# A minibinder for a bacterial acetoin dehydrogenase E2 subunit

The starting design is a 92-residue minibinder that lays its first strand alongside a target strand and rests its second helix on a neighbouring hydrophobic surface. Its target is a bacterial acetoin dehydrogenase E2 subunit (dihydrolipoyllysine-residue acetyltransferase), possibly just one domain of it.

Target sequence: MSCEFQRQHLAITVRGTEIEVAAIHRTGTREPIVFLHGFGSTKEDYADIVRHAAFNDRPFLAYDAPGCGETRCNDLKKISIPLLVDTALAMIDKLGFARFHLVGHSMGGSPR

Starting binder: DDLEDDEEFDVFVFVEDNGKVTFRLREEDLTDEVKRRVEKLVEEFPSIRSYRWEGNRLILQFPEASSREERMRFRGISIEIFFRLLEILESR

Folding the sequences together gives this model.
């Protein structure tokens, strides 16, 4: 296990769809950041960013959206914005984030 | 914290417990057309009591949630707007 954050697969069921979500995360007491990658990308876009000094002691969650990266989704036909929303809500709830920042960038782009 | 001013991200959102949600877009992306499309998007959601612009920040106000279920619903709307906002920016 990395001493800076955890890599973990987390099972959720949303809208009747079972999803094994591949996540990287760090917990703590500061307001966390939830990173939502663009389509065609993965949580790995954020793995280097969270190691920088500006993010020291910053809790965060980044995960592969259904249909992307290492996340396993049993029914790819159900991938839709409502499914993505409910996945995000389930992951935020699972990590207990009450207040949070949400960040992202457009599909196929790199962070700027 | 200084993360909210970081231009590395296309969209930065701060979700607060009191129903205030702030969307910061990059100034270079905020054309009149994008602004109009974003306003139409926000107006699809009756739960949003009001919205206003402060420069490149769109500030939404939900009612203060009276239950966990209501809070989750408002968060869901905010996340839906986030994803659809990215689509608007991608298709401009």
């Amino acid at each position: 296990m990395s001493c800076e954050f955890q890599r973990q697969h987390l099972a959720i069921t949303v809208r009747g769809t079972e999803i094994e979500v591949a996540a990287i995360h760090r917990t703590g007491t500061r307001e966390p950041i939830v990173f939502l990658h663009g389509f065609g990308s993965t949580k790995e876009d954020y793995a280097d960013i969270v190691r920088h000094a500006a993010f020291n002691d910053r809790p965060f969650l980044a995960y592969d959206a259904p249909g992307c990266g290492e996340t396993r989704c049993n029914d790819l036909k159900k991938i839709s914005i409502p499914l993505l929303v409910d996945t995000a809500l389930a992951m935020i709830d699972k990590l207990g984030f009450a207040r949070f920042h949400l960040v992202g960038h457009s599909m196929g782009g790199s962070p700027r | 914290d200084d993360l909210e001013d970081d231009e590395e991200f296309d969209v930065f959102v701060f979700v607060e417990d009191n129903g205030k949600v702030t969307f910061r877009l990059r100034e270079e992306d905020l054309t009149d057309e994008v602004k109009r499309r974003v306003e139409k998007l926000v107006e699809e959601f009756p739960s949003i009591r009001s919205y206003r612009w402060e420069g490149n920040r769109l500030i939404l106000q939900f009612p203060e949630a009276s239950s966990r279920e209501e809070r989750m619903r408002f968060r869901g709307i905010s996340i839906e707007i986030f994803f659809r906002l990215l689509e608007i920016l991608e298709s401009r």

Binder D10, V11, V13 and V15 form backbone hydrogen bonds with target G104, L102 and F100. On the helix, binder M72, I79, F82 and F83 cover target side chains including L36, V85 and L89. The binder's N-terminal loop reaches target I33 and F55.

All structures and effects here are computed, not measured, with each effect drawn from comparing predicted interfaces. Every mutant is built on the baseline, the best design so far, and replacements always refer to the binder.

## V15I

What does one extra carbon do on the binder's first strand?

Result: V15I is predicted to be neutral. Isoleucine keeps valine's backbone hydrogen bond and side-chain contact with target F100 and also reaches target L102. The added contact brings no evident benefit, and valine stays.

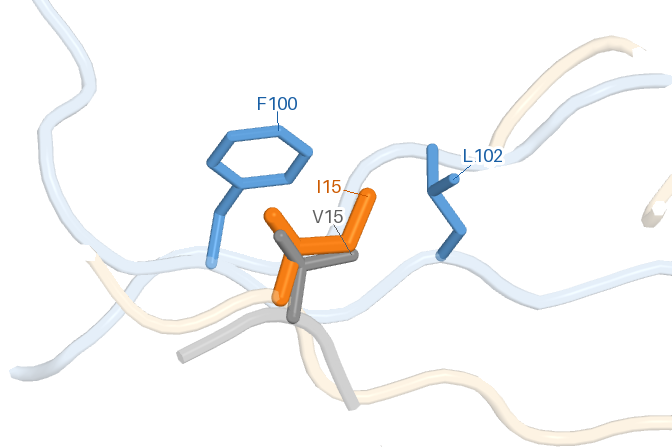
V15I beside target F100 and L102, with the old side chain gray, the new one orange and target residues blue. Only one of the repeated predictions is pictured each time, with dashes for its possible hydrogen bonds; the text counts only contacts that most of the models share.

## L3W

How does tryptophan compare with leucine in the N-terminal loop?

Result: L3W is expected to help. Leucine touches target I33 and F55, while tryptophan keeps both and adds target R58, H101 and V103. Its broad ring probably covers more of this largely hydrophobic patch. W3 joins the baseline.

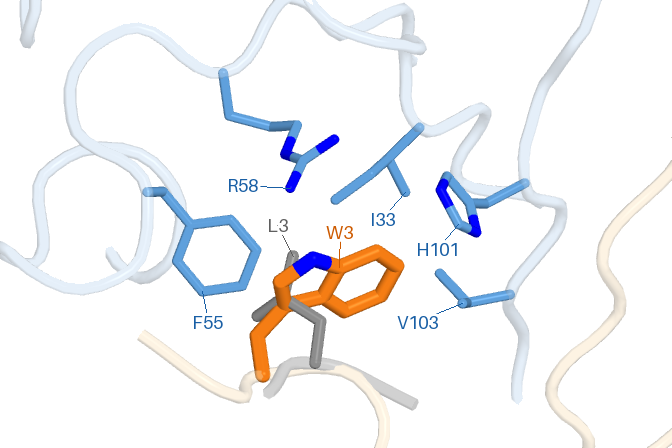
L3W with target I33, F55, R58, H101 and V103.

## E4I + D10E

What happens when a loop acid turns hydrophobic and a strand acid lengthens?

Result: The pair is predicted to be neutral and is not kept. E4 only grazes target H101, whereas I4 lies against target F55, but binder W3 loses target I33 and F55. E10 preserves aspartate's hydrogen bonds to target G104 and S106. Gains and losses may cancel.

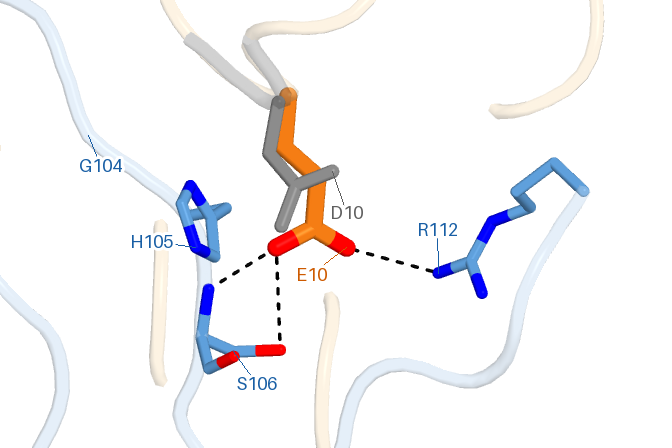
D10E with target G104, H105, S106 and R112.

## D1V + V13S

What about a hydrophobic first residue together with a polar strand residue?

Result: The predicted effect is negative. D1 has no lasting partner, and V1 meets target A54. S13 keeps the backbone pairing with target L102 but trades valine's nonpolar contact for another hydrogen bond, while binder F14 loses several contacts. Serine may suit this greasy spot poorly, though either replacement could be responsible.

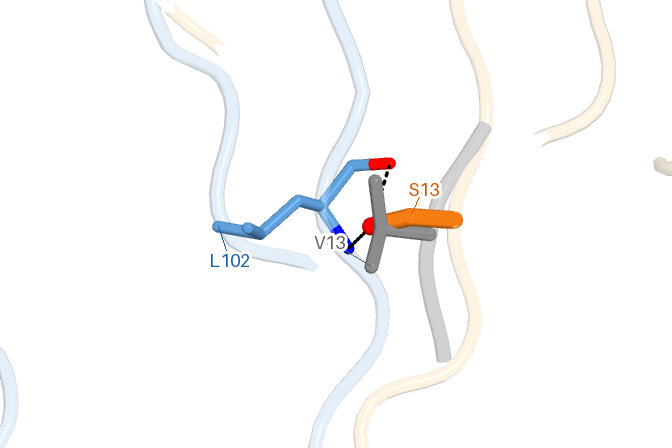
V13S next to target L102.

## F12L + V13I

How do two adjacent hydrophobic swaps on the strand fare?

Result: Together they are predicted to be neutral. The binder moves, and L12 only brushes the target where phenylalanine lay against target H101 and V103. I13 touches target G104 instead of pairing with target L102. Binder D17 gains a salt bridge to target R99, which may partly compensate. The baseline stands.

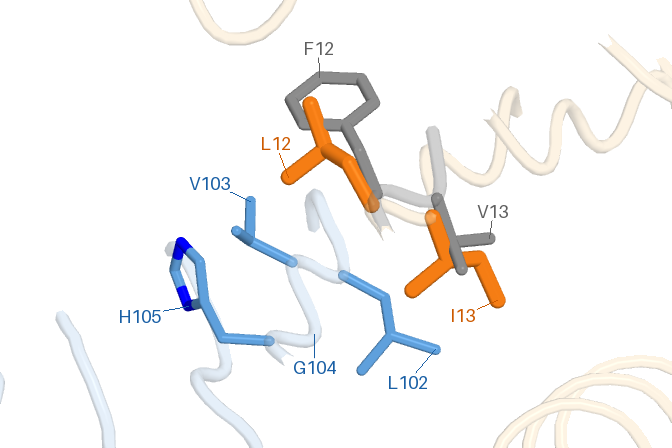
F12L + V13I with target L102, V103, G104 and H105, the old binder overlaid on the new pose.

## D2N

Does the charge on the second residue matter?

Result: The predicted effect is neutral. Neither aspartate nor asparagine holds a contact with the target, consistent with an exposed position in this pose. D2 is retained.

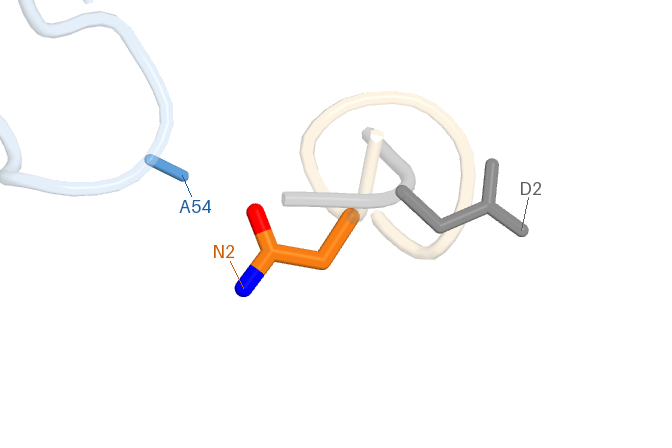
D2N near target A54.

## D1N

And the same replacement one residue earlier?

Result: D1N is expected to hurt. Aspartate has no stable partner, asparagine just skims target A54, and binder F12 loses target H101. These small changes do not clearly explain the outcome, but they warn against blaming serine alone for D1V + V13S.

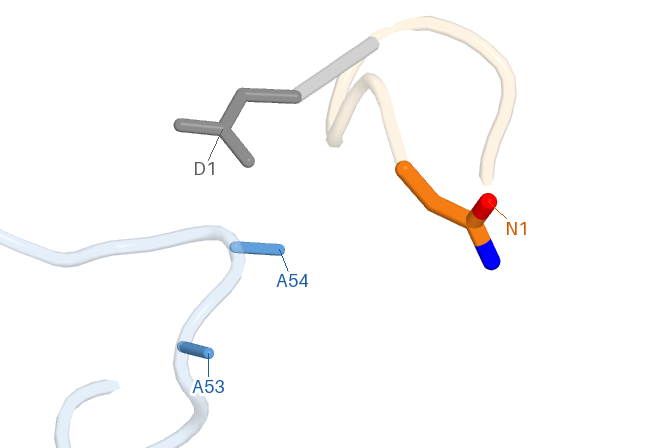
D1N near target A53 and A54.

## V11A + E87D

What follows from shortening a strand residue and a helix residue?

Result: This mutant is predicted to be deleterious. V11 forms a backbone hydrogen bond with target G104, which A11 lacks, and binder F82 also loses that glycine. Position 87 hardly reaches target I81 with either acid. Alanine's weaker preference for strands is a plausible cause, though it is not tested alone.

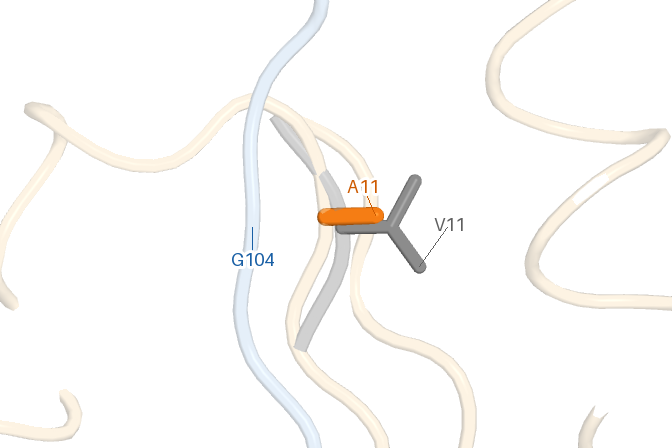
V11A beside target G104.

## E4H

How does histidine do in place of a loop glutamate?

Result: The predicted effect is negative. Glutamate's glancing contact with target H101 disappears, histidine finds no partner, and binder F14 loses target R99. The contacts offer little explanation.

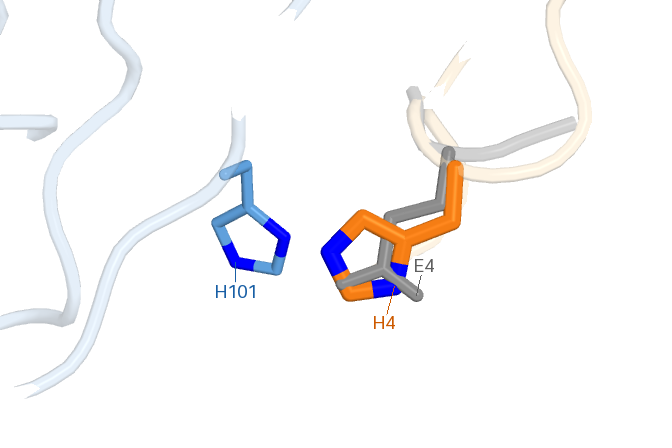
E4H near target H101.

## D10H + D17A

What if acids at both ends of the strand are replaced?

Result: The pair is expected to hurt greatly. H10 keeps the bonds to the target backbone but loses aspartate's hydrogen bond to the side chain of target S106. A17 largely lets go of target R99, and the salt bridge from binder E16 to that arginine breaks. Both ends of the strand may be loosened, and their shares cannot be separated.

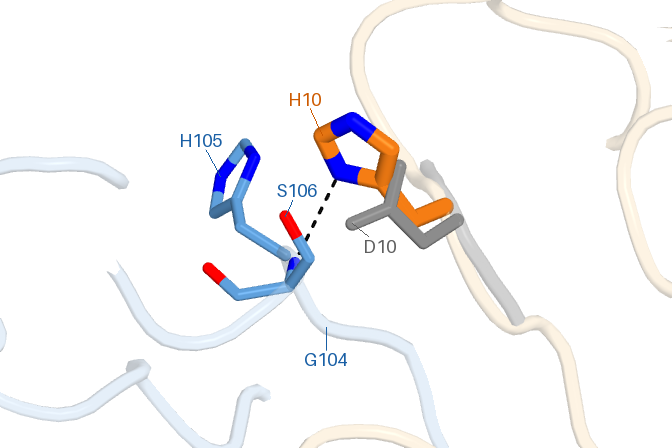
D10H with target G104, H105 and S106.

## D6L

What does leucine do in place of another loop aspartate?

Result: D6L is predicted to be strongly beneficial. Aspartate has no regular partner, whereas leucine rests against target H105. The binder also slides along the target strand: its D10 pairs with target S106 instead of G104, and its F9 moves to target S106 and M107. The gain may reflect both the nonpolar contact and this new alignment. L6 is carried forward.

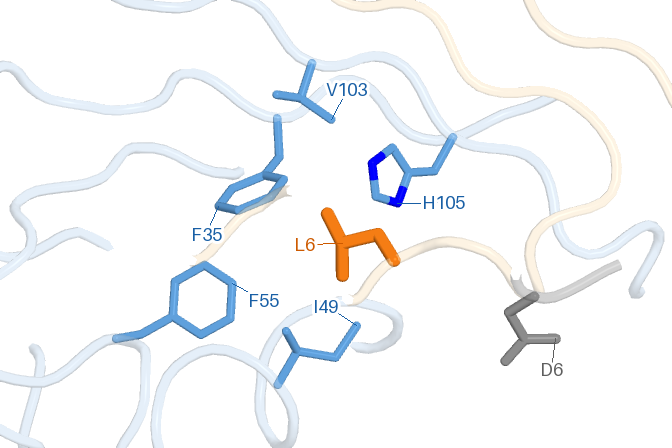
D6L with target F35, I49, F55, V103 and H105, the old binder overlaid on the new pose.

## R92Q

What happens when the binder's last residue loses its positive charge?

Result: The predicted effect is strongly negative. Neither side chain stays in touch with the target, yet binder F9 loses target S106 and M107, and binder D10 loses its backbone pairing with target S106. No local contact explains this, which suggests that the baseline's alignment is easily disturbed.

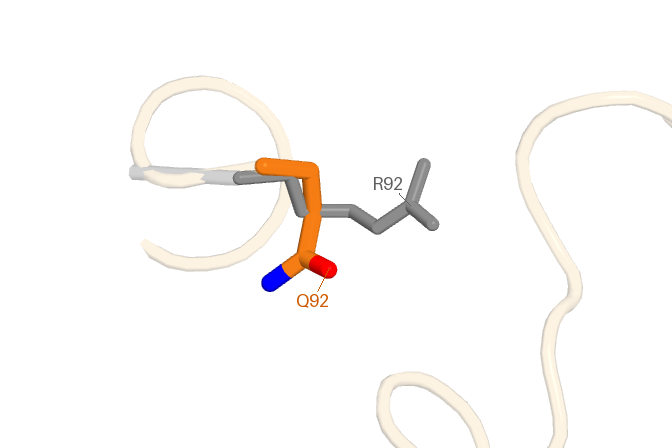
R92Q, the old binder overlaid on the new pose, with no target residue close enough to draw.

## V15I, with W3 and L6 present

How does this replacement behave on the current baseline?

Result: Here V15I is expected to hurt greatly. Valine now pairs with target L102, but the mutant adopts a different pose, with I15 bonded to the backbone of target G104 and S106 and lying against target H105. Since the same replacement was neutral earlier, its effect seems to depend on the surrounding sequence and strand alignment.

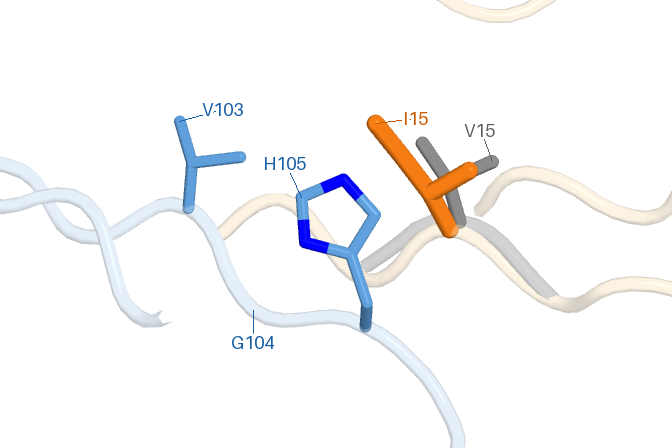
V15I with target V103, G104 and H105, the old binder overlaid on the new pose.

## D2N + F12A

What comes of neutralizing position 2 while removing a ring from the strand?

Result: The combination is predicted to be strongly deleterious. In this baseline D2 touches target F55, a contact N2 lacks. F12 covers target V103 and H105, while alanine scarcely reaches the target, and the binder is displaced. Losing the ring is a likely cause, but D2N's earlier neutrality came in another pose and does not clear it.

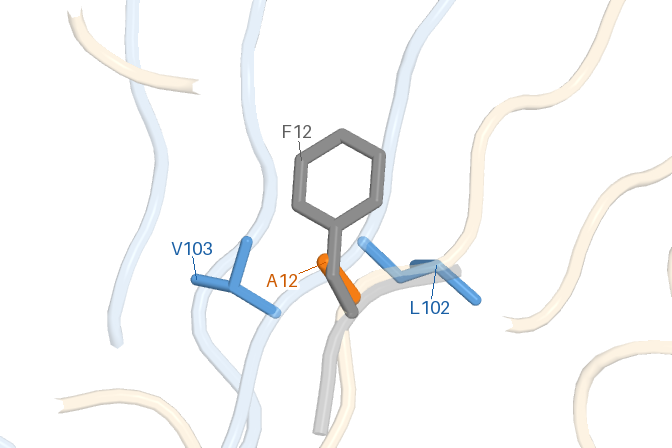
F12A with target L102 and V103, the old binder overlaid on the new pose.

## D17P + R75I

How do proline after the strand and isoleucine on the helix fare together?

Result: They are expected to help, and both enter the baseline. P17 lies against target R99, giving up aspartate's salt bridge but also its unfavourable closeness to target E31. I75 loses arginine's hydrogen bond to the backbone of target F100, but touches that residue and target L89, a fitting environment for a nonpolar side chain. The strand returns to its starting alignment, with binder L6 meeting target H52 and binder E7 hydrogen bonding to target H105. Neither replacement can be credited alone.

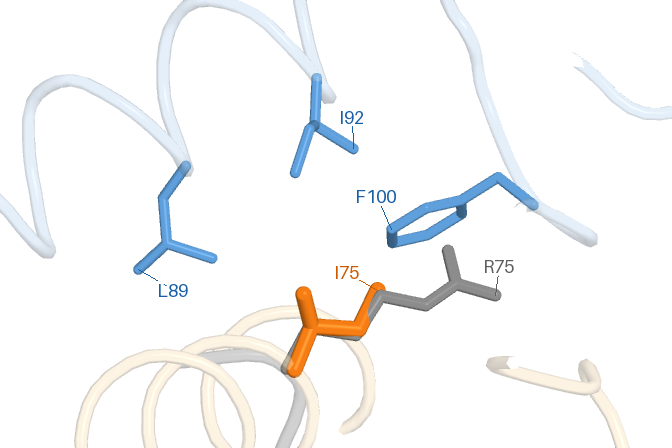
R75I with target L89, I92 and F100, the old binder overlaid on the new pose.

## W3L + V15I

What if position 3 reverts to leucine while position 15 takes isoleucine?

Result: The predicted effect is negative. Tryptophan spans target I33, A54, F55, H101 and V103, whereas leucine reaches only target R58 and H101. Binder L6 and E7 lose contacts too. I15 keeps valine's interactions with target F100, so the missing ring is the likelier cause, in line with L3W alone.

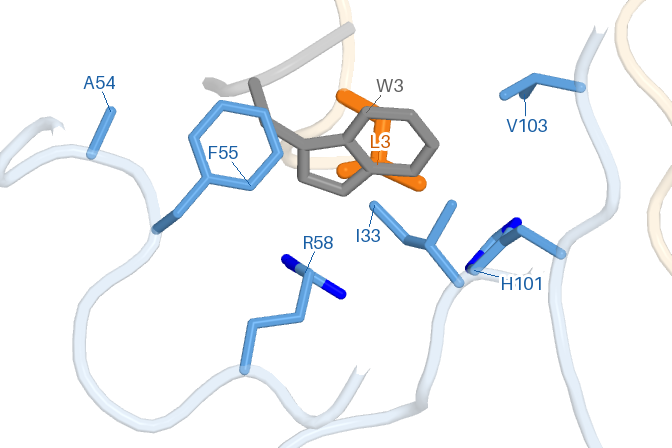
W3L with target I33, A54, F55, R58, H101 and V103.

## The final design and what the target wants

The best design carries L3W + D6L + D17P + R75I. It is predicted to be a large improvement over the start, with a confidently modelled interface.

Final binder: DDWEDLEEFDVFVFVEPNGKVTFRLREEDLTDEVKRRVEKLVEEFPSIRSYRWEGNRLILQFPEASSREERMRFIGISIEIFFRLLEILESR

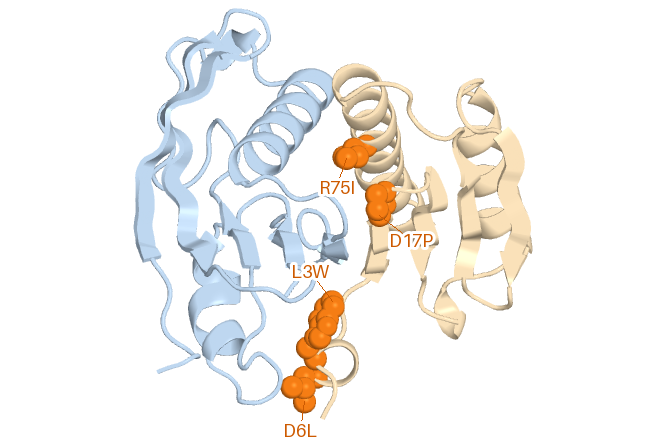
The final complex, with the target pale blue, the binder pale orange and side chains that differ from the start as orange spheres.

The predictions favor a binder strand paired with target F100 through G104, with valines at binder positions 11, 13 and 15 and a sizeable hydrophobic residue at 12. At its ends, an acid at 10 hydrogen bonds to target S106, and E16 forms a salt bridge with target R99.

In the binder's N-terminal loop, they favor a broad aromatic at 3, over target I33, F55 and V103, and leucine at 6. On the helix, nonpolar M72, I75, I79, F82 and F83 cover the target's hydrophobic face, though I75 is supported only together with P17 and the others are never varied.

The predictions argue against alanine or serine in the middle of the strand and histidine at 10, although each appears only in a double mutant. They also disfavor D1N, E4H and R92Q despite little direct contact, and V15I offers no predicted gain in any setting tried.